Scientist: How does the starting minibinder sit on its target, a bacterial DUF2283 domain-containing protein?

Target: MRVRVDQQADAIYLDLTGEKIESSEEVADGTILDYDRKSNMVGIEILDASKKTGEINTLQQMSLDVATFS

Starting binder: NLSNEAARVLLRQIMPEEGYEDIRIIVRAILRMQGRELSDELWERMVRLGAEKLRRVMEEYPDWSKAEYFAAFLVIMVDIALNIEKYRELLQ

Backbone model:
């Protein structure tokens, strides 16, 4: 599981499996779930991320692995 | 161990209610794919565990922004939801 922060897009992307995205569903304003062909969740996208975090400051680009939080 | 109140106080310092509710919606969707419902009681237990893990991240990385702590909490909560059986004893 990897998180990517895209400063220019003001977005957070969570890559769960590394598998190809086949379809997507917006489950809340600016919050998108991504699915593969078998309907397994493979990604999460949070748009307008500064609105969700409460920060006016620019998000830094980062890549996190879930093993970092064990 | 954090109380439910202490966990919520910590999270309010980092993110607005909208960000918190988005994570709840994401967790609910993950659990529903497993055939599980997200009760208020289960959510509170998951948040307490996630906030304890986030506090340790904040201690190790005290210079991170609120946005980075939000991203960390998102990863933590998604991991707990995807691996809920692994965390069963900690969620009691």
């Amino acid at each position: 599981m990897r998180v990517r922060v895209d400063q220019q897009a003001d977005a957070i992307y969570l890559d769960l499996t590394g598998e190809k995205i086949e379809s997507s569903e917006e489950v809340a304003d600016g919050t998108i779930l991504d699915y593969d062909r078998k309907s397994n969740m493979v990604g999460i996208e949070i748009l307008d991320a500064s609105k969700k975090t409460g920060e006016i400051n620019t998000l830094q680009q980062m890549s996190l692995d879930v093993a970092t939080f064990s | 161990n954090l109380s439910n109140e202490a966990a919520r106080v910590l999270l309010r310092q980092i993110m607005p209610e909208e960000g918190y509710e988005d994570i709840r919606i994401i967790v609910r969707a993950i659990l529903r794919m497993q055939g599980r419902e997200l009760s208020d009681e289960l959510w509170e237990r998951m948040v307490r565990l996630g906030a304890e893990k986030l506090r340790r991240v904040m201690e190790e990385y005290p210079d991170w922004s609120k946005a980075e702590y939000f991203a960390a909490f998102l990863v933590i909560m998604v991991d707990i939801a995807l691996n809920i059986e692994k965390y069963r004893e900690l969620l009691q």

Colleague: The structures and binding effects here all come from computational prediction, not laboratory measurement. The binder's second helix lies against target residues including Val27, Thr31, Met41 and Ile44, while binder Glu18 and Asp22 form salt bridges with target Lys51 and Lys52, respectively. Its fourth helix covers a largely hydrophobic surface that includes target Val3, Ile12, Leu14 and Phe69.

Scientist: Binder Val57, in the third helix, rests against target Phe69. I'm curious whether Val57Ala leaves the target bound more firmly.

Colleague: No, about as firmly in the prediction, so the start remains the running best. Alanine still reaches target Phe69, suggesting that valine's extra bulk adds little.

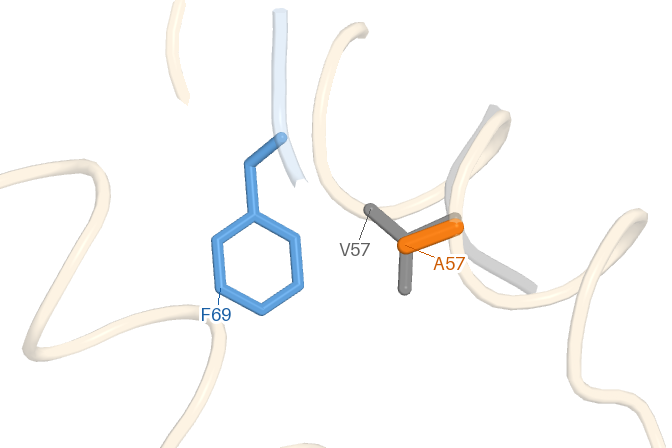
Val57Ala beside target Phe69, with the old side chain gray, the new one orange and target residues blue. In every panel, a dashed line is a polar contact in that particular model; a bond that most other predictions lack is treated as absent in the text.

Scientist: Binder Glu18 touches target Lys51 and Lys52 but lies near the target's like-charged Asp29. Does Glu18Trp improve or worsen binding?

Colleague: It worsens predicted binding. Tryptophan still touches both lysines but cannot form the salt bridge, whose loss probably outweighs any relief from repulsion.

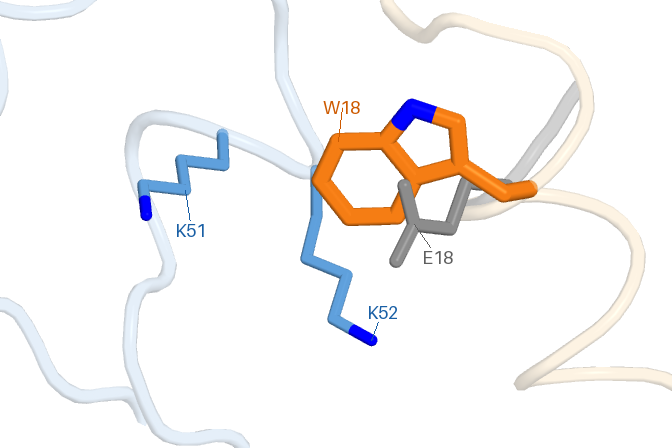
Glu18Trp with target Lys51 and Lys52.

Scientist: Binder Ile25, in the second helix, contacts target Val27. After Ile25Phe, is the target bound more or less avidly?

Colleague: Less avidly, the model suggests. The ring shifts to target Ala28, perhaps because it fits poorly against target Val27.

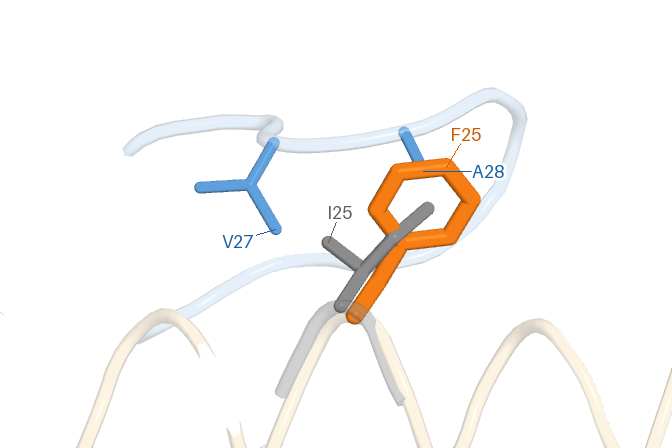
Ile25Phe with target Val27 and Ala28.

Scientist: In the fourth helix, binder Phe70 meets target Ile12, Ile46 and Thr53, and binder Ala72 meets target Phe69. Does Phe70Ile/Ala72Glu give a firmer hold than the running best?

Colleague: No, the predicted hold is far weaker. Isoleucine keeps only target Thr53, and glutamate merely grazes target Leu64 and Phe69. Lost aromatic packing and a charge beside hydrophobic residues could both hurt, but this trial cannot separate them.

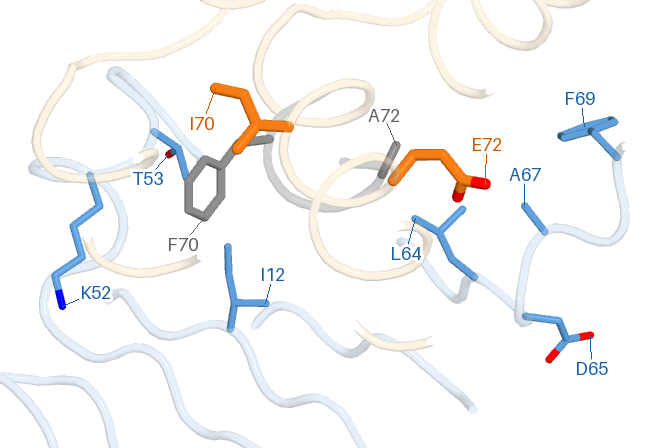
Phe70Ile/Ala72Glu with target residues including Ile12, Thr53, Leu64 and Phe69.

Scientist: Binder Lys66, in the same helix, only brushes target Thr53 and Glu55. Can you tell me whether Lys66Val/Phe70Glu, which also replaces that ring, improves or worsens binding?

Colleague: It greatly worsens computed binding. Valine makes no lasting contact, and glutamate retains only target Thr53. Both trials that remove the ring lose its packing against target Ile12 and Ile46, which hints at its value, though neither isolates it.

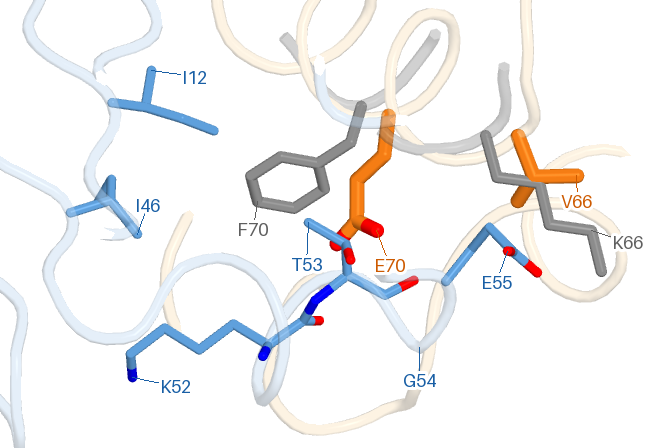
Lys66Val/Phe70Glu with target residues including Ile12, Ile46, Thr53 and Glu55.

Scientist: Binder Gly19, in the second helix, skims target Lys52, while binder Ala67, in the fourth, sits against target Thr53 and Leu59. Is binding more or less avid after Gly19Gln/Ala67Asp?

Colleague: Much less avid, as modelled. Glutamine reaches target Thr53, and aspartate adds a hydrogen bond to target Thr58, but binder Asp22 loses its hydrogen bond to target Thr31 and its packing against target Lys52. That disturbance, or the cost of partly burying a charge, may outweigh the gains.

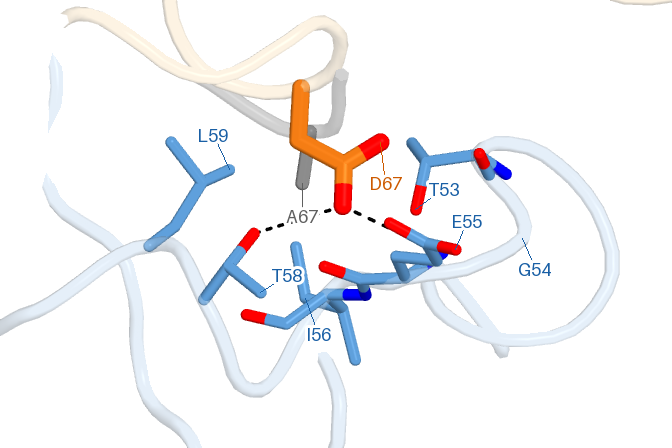
Ala67Asp with target residues including Thr53, Thr58 and Leu59.

Scientist: Binder Glu68, in the fourth helix, leans on target Met62. I'd appreciate your insight on whether Glu68Ala holds the target more firmly.

Colleague: No, it is predicted to hold about as firmly. Alanine keeps that contact, so the charge seems dispensable.

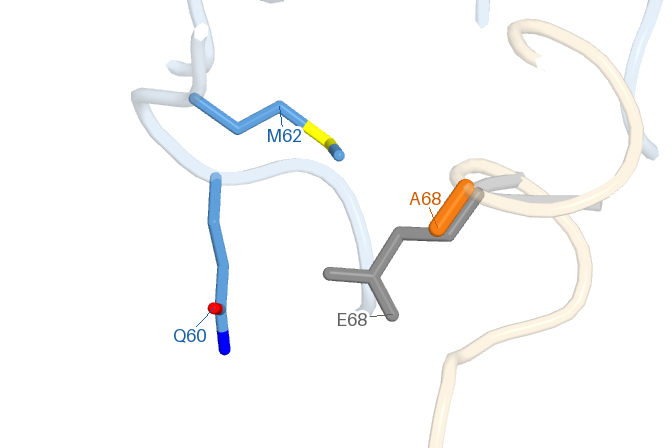
Glu68Ala with target Gln60 and Met62.

Scientist: Binder Ile30, in the second helix, touches target Met41. Does changing it along with that glutamate, as Ile30Val/Glu68Asn, improve or worsen binding?

Colleague: Neither; the prediction looks neutral. Valine keeps target Met41, while asparagine keeps target Met62 and hydrogen-bonds to the backbone of target Gln60. The new bond may simply replace one with water.

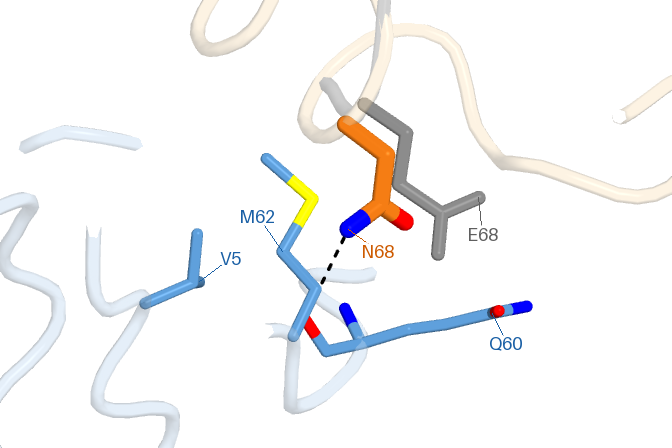
Glu68Asn with target Val5, Gln60 and Met62.

Scientist: Back at binder Ile25, beside target Val27, does Ile25Val bind more or less avidly?

Colleague: Apparently neither; modelled binding is about unchanged. Valine touches target Val27 and Ala28. Like isoleucine, it branches close to the backbone, which may preserve the fit.

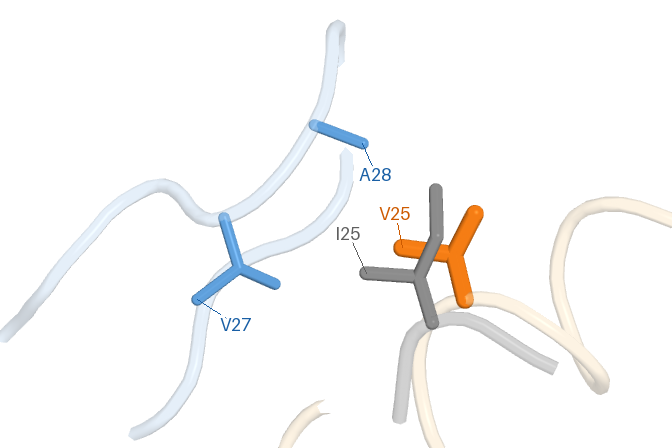
Ile25Val with target Val27 and Ala28.

Scientist: Glu18Asp/Ala67Leu shortens the binder's acid at target Lys51 and enlarges its alanine at target Thr53 and Leu59. Is the target bound more firmly?

Colleague: No, far less firmly, by prediction. Leucine adds target Ala49, and its backbone hydrogen-bonds to target Glu55, but aspartate has no stable contact. The shorter acid probably cannot reach the lysine, although leucine may also contribute to the decline.

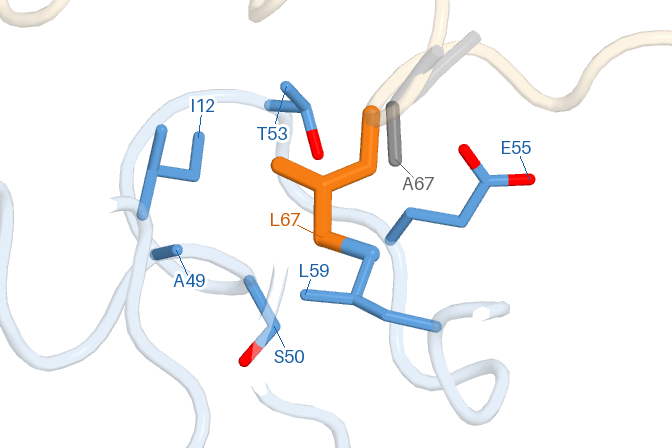
Ala67Leu with target residues including Ala49, Thr53, Glu55 and Leu59.

Scientist: Binder Pro16, in the loop before the second helix, lies against target Lys52, Thr53 and Gly54. Does Pro16Thr improve or worsen binding?

Colleague: It improves predicted binding and becomes the running best. Threonine hydrogen-bonds to the backbone of target Lys51 and Lys52, with a backbone-to-backbone bond to the latter, and binder Glu18 now forms a salt bridge with target Lys52. Proline has neither a hydroxyl nor a backbone NH, so gaining these donors likely suits the target's available backbone groups.

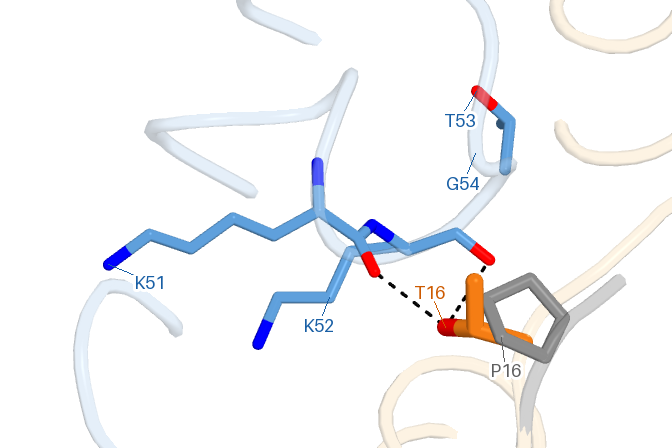
Pro16Thr with target Lys51, Lys52, Thr53 and Gly54.

Scientist: Binder Met33, in the second helix, contacts target Tyr35, Asn40 and Met41. With Pro16Thr carried forward, is binding more or less avid after Glu18Trp/Met33Asp, which also replaces that bridging glutamate?

Colleague: Far less avid, the model indicates. Tryptophan touches target Lys51 and aspartate hydrogen-bonds to target Tyr35, but the glutamate's salt bridge, the methionine's packing and some of binder Thr16's hydrogen bonds disappear. A new salt bridge from binder Arg32 to target Glu25 apparently cannot compensate.

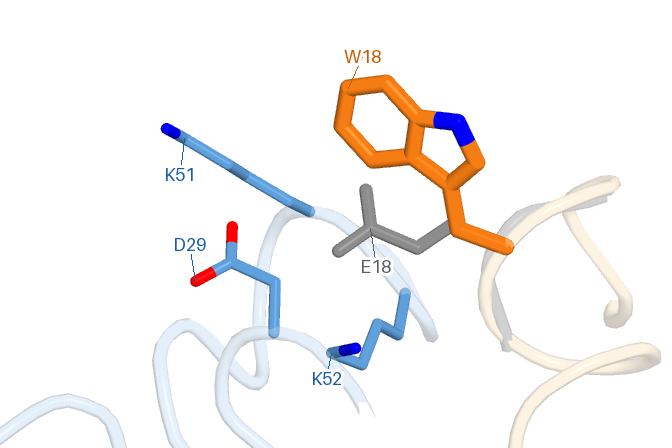
Glu18Trp with target Asp29, Lys51 and Lys52.

Scientist: Binder Asp79, in the fourth helix, meets target Val66. I'm curious whether Asp79Glu grips more firmly than the running best.

Colleague: No, the expected grip is much the same. The longer side chain also reaches target Met1, but that contact seems to add little.

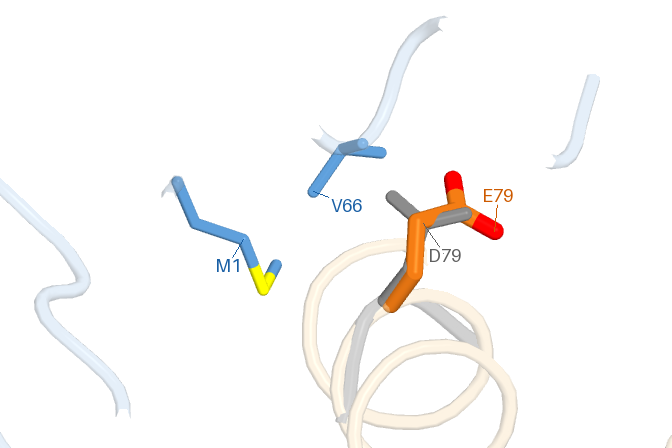
Asp79Glu with target Met1 and Val66.

Scientist: Binder Ile30 rests on target Met41, and binder Ala71, in the fourth helix, on target Val3 and Ile12. Can you tell me whether Ile30Arg/Ala71Met helps or hurts?

Colleague: It hurts predicted binding badly. Arginine still touches target Met41 and methionine adds target Val5, while binder Val75 loses target Val3. Crowding by methionine or a charge on a hydrophobic patch could be responsible; the contacts don't settle it.

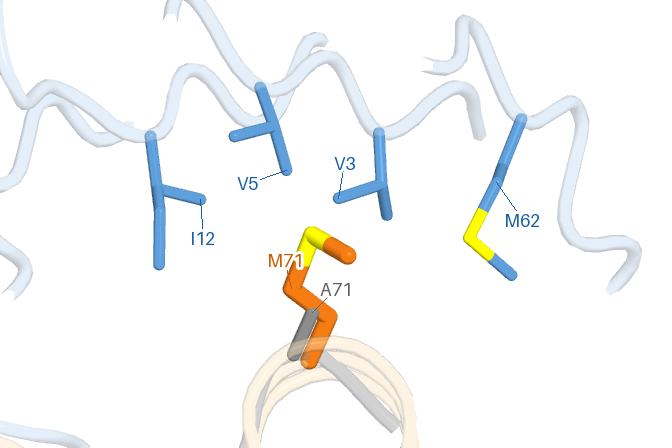
Ala71Met with target Val3, Val5, Ile12 and Met62.

Scientist: After Ile25Met, at the binder's contact with target Val27, is binding more or less avid?

Colleague: Less avid in the model. Methionine only skims target Val27 and Ala28. With valine tolerated and phenylalanine disfavored, this spot appears to prefer a compact, beta-branched side chain.

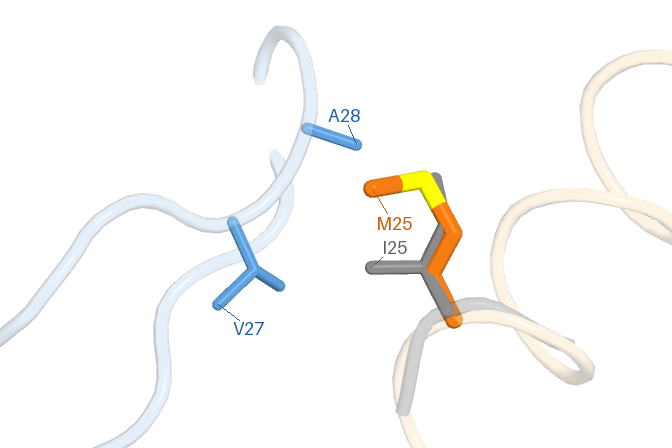
Ile25Met with target Val27 and Ala28.

Scientist: Binder Leu74, in the fourth helix, sits on target Leu14. Does Leu74Phe leave the target more firmly bound?

Colleague: No, less firmly, according to the prediction. The ring touches target Ile12, Leu14, Ile44 and Ile46, while binder Ala71 loses target Val3. The wider contacts don't explain the decline, though the bulk might disturb neighboring packing.

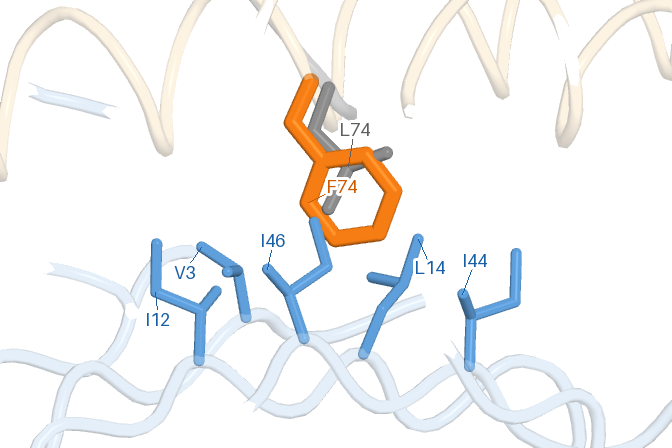
Leu74Phe with target Val3, Ile12, Leu14, Ile44 and Ile46.

Scientist: In the running best, binder Ala67 only grazes target Val5, Ile12, Thr53 and Thr58, and binder Met33 still meets target Tyr35, Asn40 and Met41. Does Met33Gln/Ala67Met improve or worsen binding?

Colleague: It improves computed binding, and both substitutions join the running best. Glutamine trades the old packing for a hydrogen bond to the backbone of target Ser39. Methionine reaches target Val5, Gln7, Asp10, Ile12 and Ala49, and the backbones of binder Lys66 and Met67 hydrogen-bond to target Glu55. A flexible, unbranched chain plausibly fills space that alanine leaves open, but neither substitution can be credited alone.

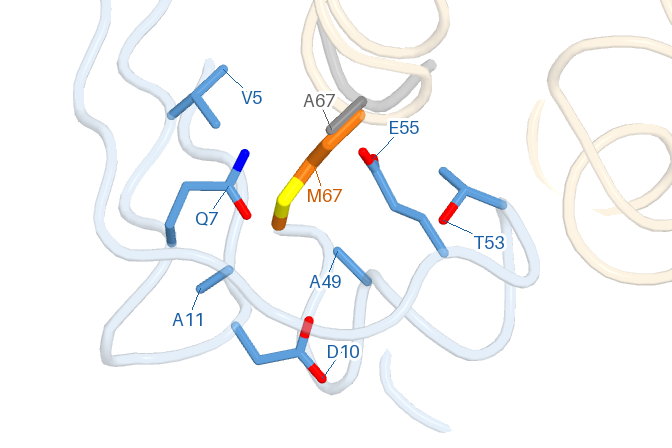
Ala67Met with target residues including Val5, Gln7, Asp10, Ala49 and Glu55.

Scientist: Binder Ile14, in the first helix, scarcely reaches target Thr53. After Ile14Leu, does the binder bind more or less avidly?

Colleague: Apparently neither; predicted binding holds steady. Leucine is just as marginal, probably too peripheral to matter, and binder Lys66 loses its backbone hydrogen bond to target Glu55 without evident cost.

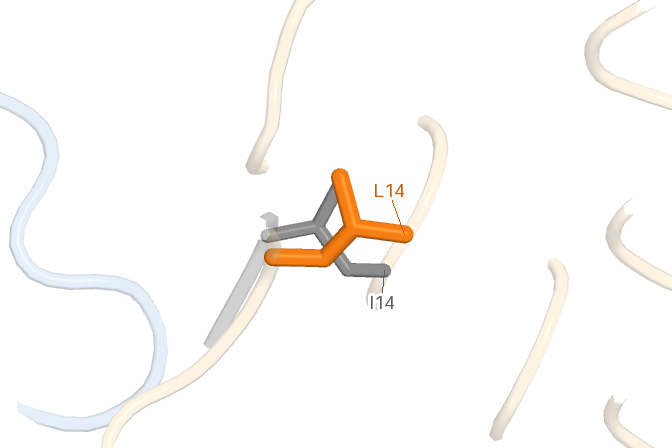
Ile14Leu, with no target residue close enough to be drawn.

Scientist: Binder Val78, in the fourth helix, contacts target Met1, Leu14 and Ile44. I wonder whether Val78Ala holds the target more firmly.

Colleague: No, about as firmly in the model, so valine stays. Alanine keeps only target Met1, suggesting that the other contacts contribute little from this position.

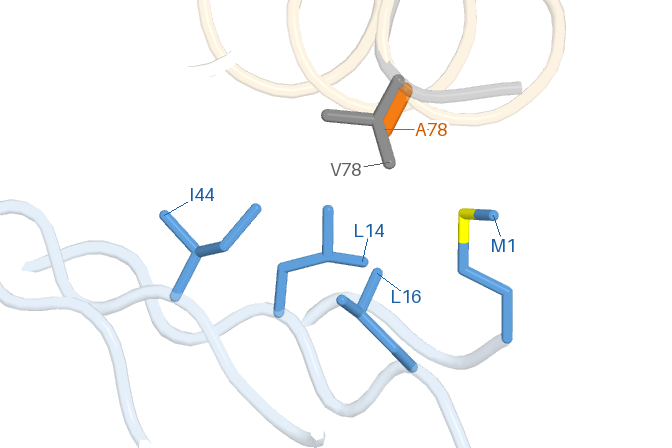
Val78Ala with target Met1, Leu14, Leu16 and Ile44.

Scientist: Which design comes out best overall?

Colleague: The one carrying Pro16Thr/Met33Gln/Ala67Met, which is predicted to bind far better than the start, with a confidently modelled interface.

Final binder: NLSNEAARVLLRQIMTEEGYEDIRIIVRAILRQQGRELSDELWERMVRLGAEKLRRVMEEYPDWSKMEYFAAFLVIMVDIALNIEKYRELLQ

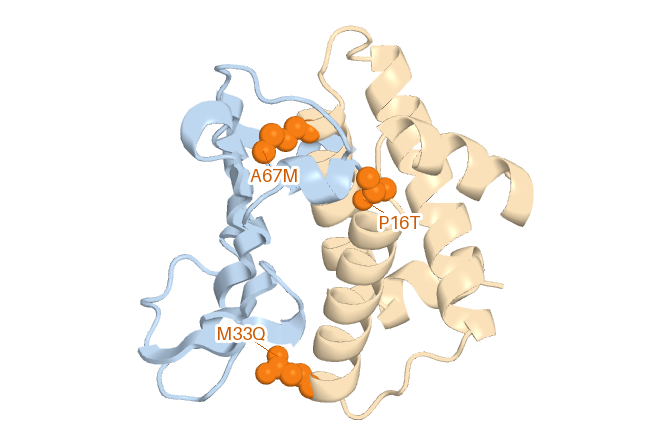
The final complex, with the target pale blue, the binder pale orange and the side chains changed by Pro16Thr/Met33Gln/Ala67Met as orange spheres.

Scientist: What does this target want from a binder?

Colleague: The predictions favor polar anchors beside well-fitted hydrophobic packing. Around target Lys51 and Lys52, they favor a hydrogen-bond donor, binder Thr16, and an acid long enough for a salt bridge, binder Glu18, alongside the unvaried binder Asp22. For packing, they favor isoleucine or valine at binder position 25, leucine at 74 and probably an aromatic ring at 70. Binder Met67 and Gln33 are favored as a pair, one reaching toward target Val5 and Ile12, the other bonding to the target's backbone. Binder positions 57, 68 and 78 each tolerate alanine, and 14 and 79 accept conservative changes.

On the binder, the predictions disfavor tryptophan at 18, phenylalanine or methionine at 25, and phenylalanine at 74. They also caution against new charges at 30, 33, 67, 70 and 72, and extra bulk at 71, though that evidence comes only from paired substitutions. Touching more of the target does not by itself improve predicted binding; shape and chemistry have to suit the site.